The binder covers a helix and neighboring loops of a UspA domain protein from Methanosarcinaceae, a surface that mixes nonpolar and charged side chains. The structures here are predictions, and every binding outcome is inferred from them rather than measured.

Target sequence: MAEIACSDIYKKILIATDGSENSKKAVQSGIELASCTGADVYAVYVVSTRSRFGGIPQRGGDWIQTIKSDLEEEGKKALDDAKKDAEEKGVNIETAIIEGHPANEIIDYADKNGADLIVIGTLGKTGVNKFLLGSVAQNVVAHANSKVLVVRD

Starting minibinder, 93 residues: SLPPDTYFNPKSKTKSFLRNGILVLIDEQGNVDAEFDSEDVRIGFENFMAAKKAGAPEEVVLKHYSALVRAMLEFENEEEEKEEEQQEQQQHQ

The first variant combines R70M and E79T and ranks worse than the start. Binder Arg70, in helix 2, forms a salt bridge with target Glu74 and a hydrogen bond to the backbone of target Asp18, while binder Glu79 has no stable partner. Methionine can make neither bond, a likely cause, although the swaps are not separated and the variant cannot be placed reliably.

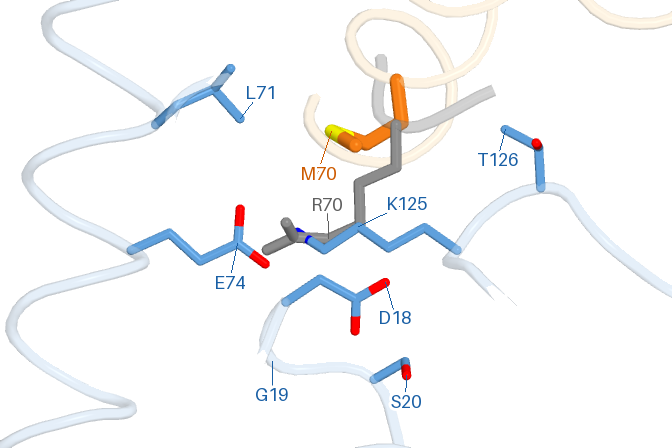
R70M near target Asp18, Ser20, Leu71 and Glu74, with the old side chain gray, the new one orange and target residues blue. Only one of the repeated predictions is pictured each time, with dashes for its possible hydrogen bonds; some don't hold up in repeat predictions, and the text doesn't count them.

With K11T and N77L, predicted binding is reduced. The binder's loop residue Lys11 pairs with target Asp70, and its Asn77 hydrogen-bonds to target Ser48. The new binding geometry is uncertain, but losing either the charge or the amide could account for the result.

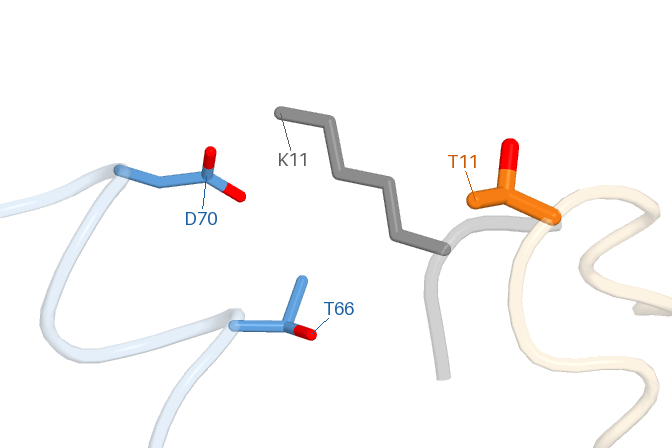
K11T laid onto the earlier pose, beside target Thr66 and Asp70.

Together, E80A and E83N are predicted to boost binding, and this variant becomes the running best. The two helix 2 glutamates only graze target Ser51 and Arg52. Afterward, Ala80 brushes target Arg50, Asn83 has no lasting contact, and binder Lys63 settles against target Glu21. These small changes do not clearly explain the gain.

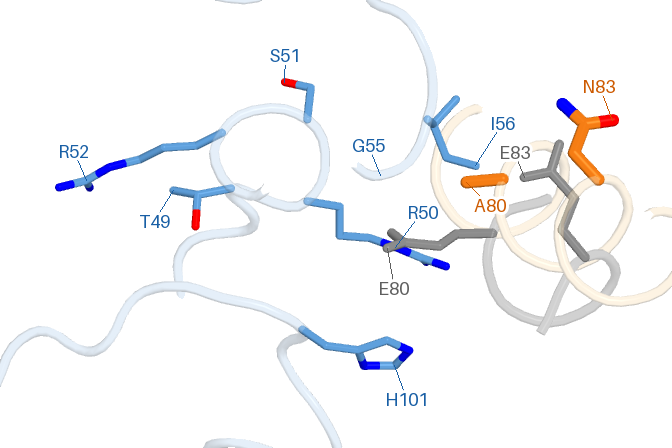
E80A and E83N near target Arg50, Ser51 and Arg52.

M72F ranks far worse. Binder Met72 reaches from helix 2 to target Trp63 and Ile67. A rigid ring may not fit where the flexible methionine does, though the variant yields no dependable complex to confirm this.

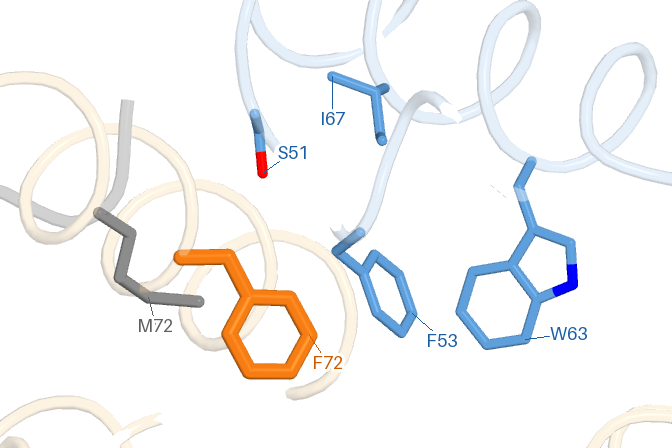
M72F with target Phe53, Trp63 and Ile67.

S12L is predicted to impair binding. Serine and leucine at this binder loop position both touch target Trp63 and Thr66, so the added bulk finds no new partner. Binder Tyr65 meanwhile loses its packing against target Asp70, suggesting an indirect cost.

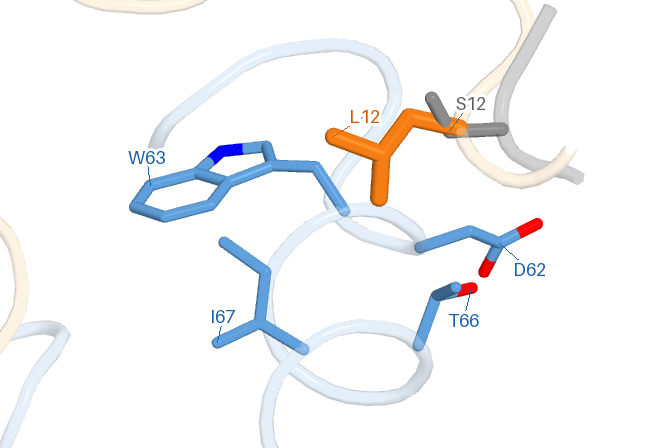
S12L beside target Trp63 and Thr66.

Predicted binding is sharply reduced by N47Q with L73R. Binder Asn47, in helix 1, has no consistent target contact, whereas Leu73 lies against target Ile67 and Leu71. Forcing a charge into that hydrophobic patch is the likelier problem, but the swaps come together and the resulting pose is unreliable.

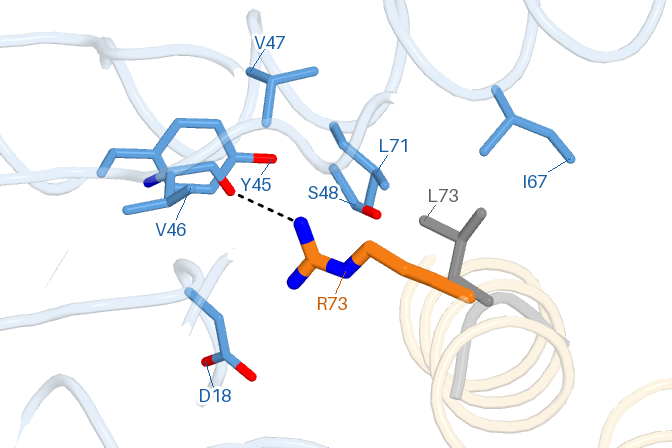
L73R among target Val47, Ser48, Ile67 and Leu71.

S66Y ranks better and is carried forward. In binder helix 2, serine's hydrogen bond to target Glu74 gives way to a ring resting across target Asp70 and Glu74. The broader contact appears to outweigh both that bond and the lost packing between binder Lys63 and target Glu21. Even acidic side chains offer carbon atoms for a ring to cover.

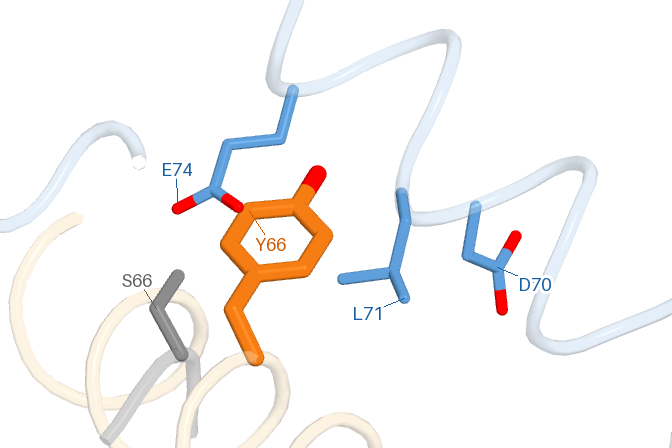
S66Y with target Asp70, Leu71 and Glu74.

The M72V swap is predicted to diminish binding. Methionine leans on target Trp63, which the shorter valine hardly reaches, and binder Ala34 and Glu76 lose contact with that ring too. Since phenylalanine also fares poorly, this position seems to suit a long, flexible, unbranched side chain.

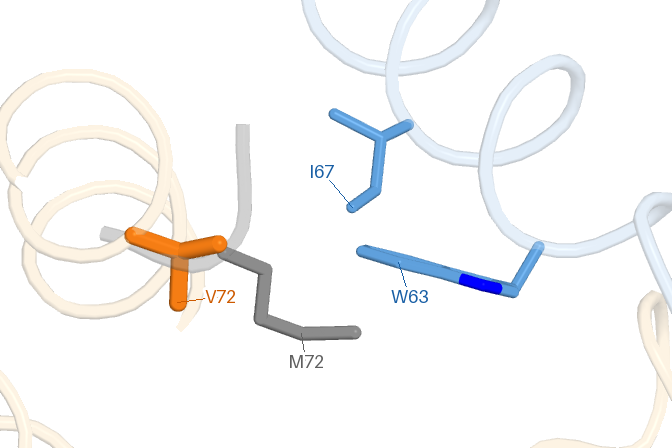
M72V next to target Trp63 and Ile67.

A variant carrying L25Q and E85K ranks worse. Leu25, on binder strand 3, sits against target Trp63, while glutamine only skims it. Binder position 85 has no steady partner in either form. The binder shifts, and its Ser12 and Ala34 also leave the tryptophan. Poorer nonpolar cover of that ring is a plausible cause, despite new contacts elsewhere.

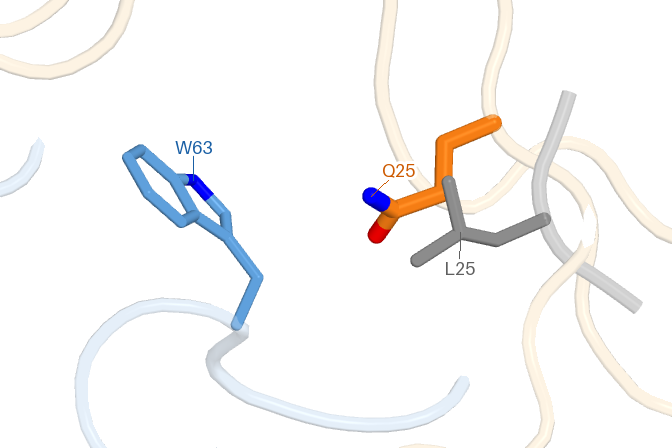
L25Q beside target Trp63.

Y65H with Y66K is predicted to impair binding severely. Binder Tyr65 hydrogen-bonds to target Asp70, and both tyrosines lie against that residue. In the shifted complex, histidine meets target Thr66 and lysine forms a salt bridge with target Asp70, but binder Lys11 loses its own bridge there. The variant thus seems to trade one charge pair for another while giving up the tyrosine contacts.

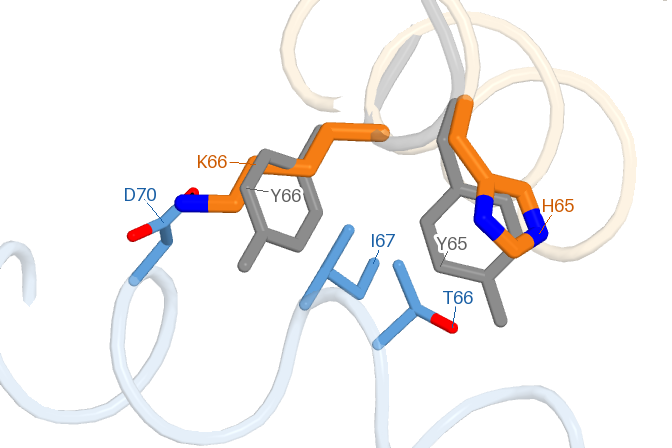
Y65H and Y66K near target Thr66, Ile67 and Asp70, with the old binder laid onto the new pose.

E81Y leaves predicted binding essentially unchanged and is not kept. Binder Glu81 has no stable contact in the running best. Tyrosine reaches target His101, and binder Glu88 gains a salt bridge with target Arg52, but these additions toward the end of helix 2 apparently count for little.

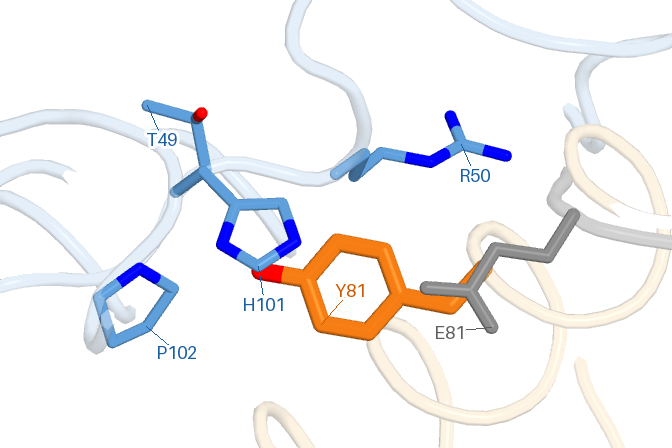
E81Y near target Arg50, His101 and Pro102.

Predicted binding is improved by V69L and E76L, and both join the running best. Binder Leu69 retains valine's contacts with target Ile67 and Leu71 and adds Asp70. Binder Leu76 touches target Trp63, as glutamate did, and adds Phe53, although binder Met72 loses the tryptophan. Helix 2 probably benefits from a wider hydrophobic face, but neither swap can be credited alone.

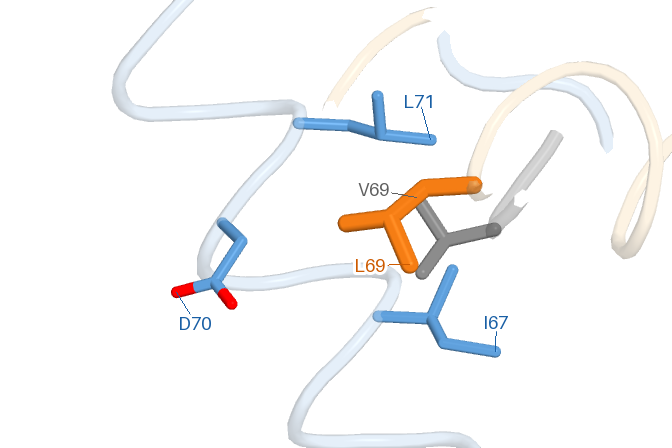
V69L with target Ile67, Asp70 and Leu71.

The pair L25V and N31D ranks worse. Valine on binder strand 3 falls short of target Trp63, which leucine reaches, while binder loop residue 31 makes only glancing contact with target Arg59 either way. Along with the glutamine variant, this suggests that position 25 needs both length and nonpolar character.

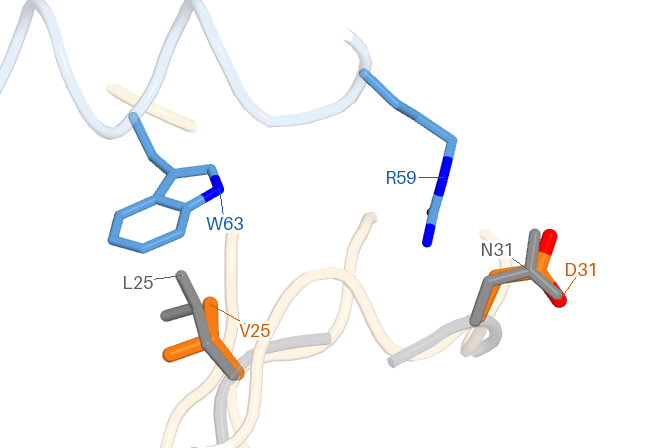
L25V and N31D with target Arg59 and Trp63.

A34K is predicted to improve binding and is retained. Like alanine, lysine on binder strand 4 contacts target Trp63, and neighboring binder Asp33 gains a salt bridge with target Arg59. The benefit may come from that bridge or from laying lysine's long carbon chain along the aromatic ring.

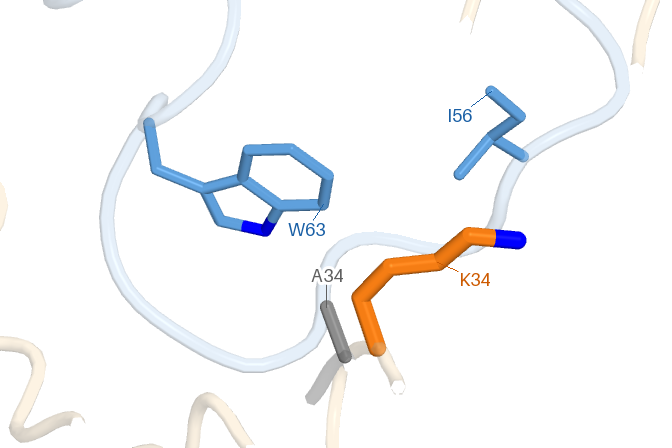
A34K near target Ile56 and Trp63.

S12F ranks about the same, so serine stays. In the running best, binder Ser12 touches target Trp63 and shares a backbone hydrogen bond with target Gly61. Phenylalanine spreads over target Trp63, Thr66 and Ile67, but the backbone bond disappears and binder Thr14 loses the tryptophan. The gains and losses may cancel.

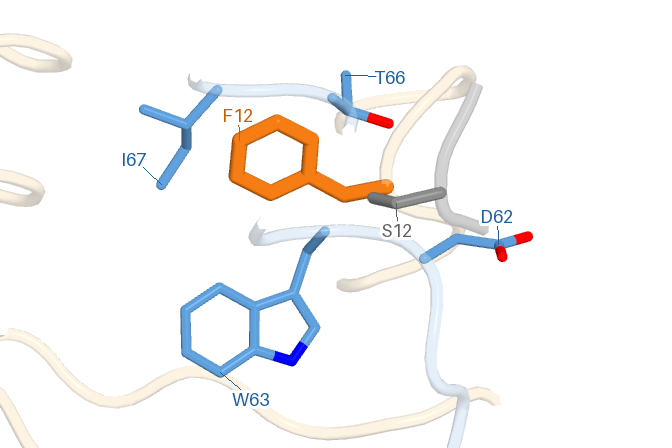
S12F beside target Trp63, Thr66 and Ile67.

Y66R reduces predicted binding. Arginine keeps tyrosine's contact with target Glu74 but not with Asp70, and it forms a salt bridge with neither. Binder Leu73 also parts from target Leu71, and binder Asn77 loses its hydrogen bond to target Ser48. Complementary charge appears to be a poor substitute for the ring.

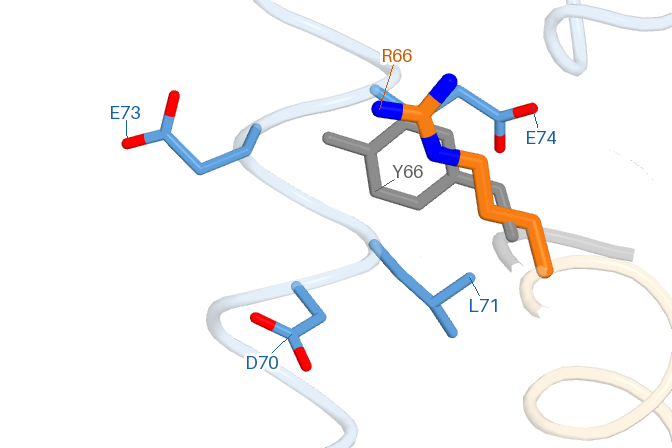
Y66R with target Asp70, Glu73 and Glu74.

Combining S12R with F36W is predicted to diminish binding. Arginine exchanges serine's contacts with target Gly61 and Trp63 for a hydrogen bond to the target Thr66 backbone and a salt bridge with Asp70. On binder strand 4, tryptophan keeps phenylalanine's contact with target Trp63 and adds Ile67. Losses elsewhere, including the bridge from binder Asp33 to target Arg59, may outweigh these additions, and the share of each swap is unknown.

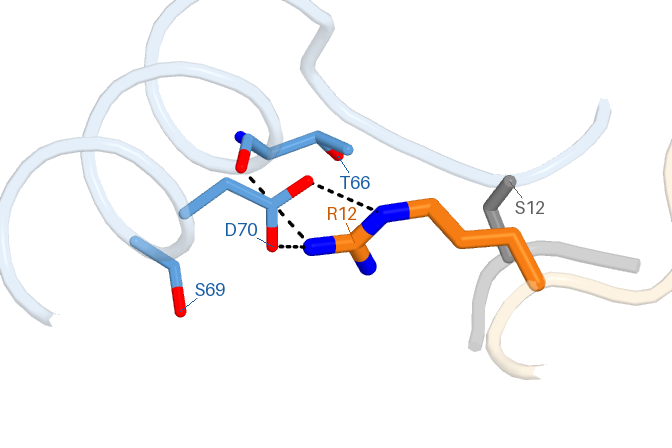
S12R near target Thr66, Ser69 and Asp70, with the old binder laid onto the new pose.

Y66Q ranks worse than the running best. Glutamine touches target Glu74 without tyrosine's reach to Asp70, and binder Leu73 again separates from target Leu71. Of the side chains tried here, only tyrosine spans both acidic residues, which may explain its advantage.

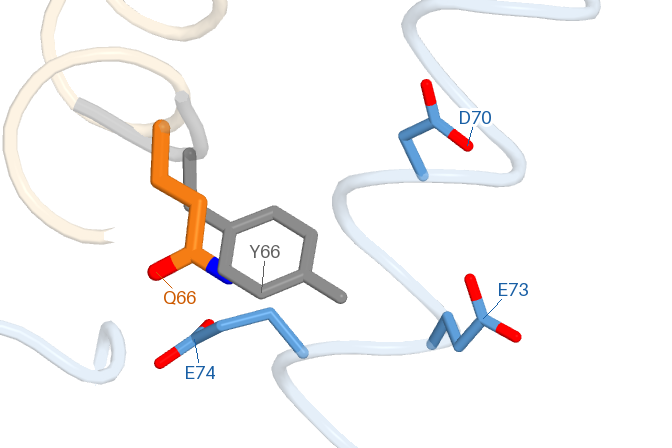
Y66Q beside target Asp70, Glu73 and Glu74.

The best design overall carries A34K, S66Y, V69L, E76L, E80A and E83N. It ranks far better than the start, and its interface is predicted with confidence.

Final sequence: SLPPDTYFNPKSKTKSFLRNGILVLIDEQGNVDKEFDSEDVRIGFENFMAAKKAGAPEEVVLKHYYALLRAMLEFLNEEAEKNEEQQEQQQHQ

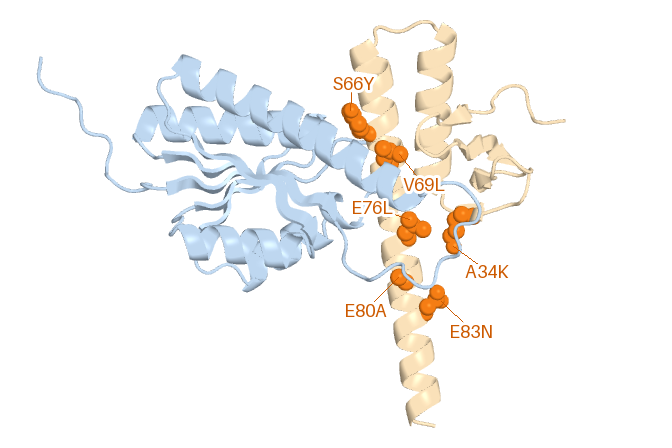
The final complex, with the target pale blue, the binder pale orange and side chains that differ from the start as orange spheres.

The predictions favor a binder that covers the target's hydrophobic patch of Phe53, Trp63, Ile67 and Leu71. Binder helix 2 does this with leucines at 69, 73 and 76 and a flexible methionine at 72, while Leu25, Lys34 and Phe36 on the strands surround target Trp63. Tyrosines at binder 65 and 66 suit the acidic edge formed by target Asp70 and Glu74. Polar links complete the modelled interface: binder Lys11 to target Asp70, binder Asp33 to target Arg59, binder Arg70 to target Glu74, and binder Asn77 to target Ser48. Serine is sufficient at binder position 12, where no larger replacement ranks better.

The predictions disfavor an aromatic or short, branched residue at binder position 72 and flexible polar replacements for Tyr66. On the less direct evidence of paired swaps, they also disfavor a charge at 73, a shorter or polar residue at 25, and removal of the polar links. A new salt bridge or a larger side chain is not expected to help merely by adding contacts, especially when it displaces existing ones.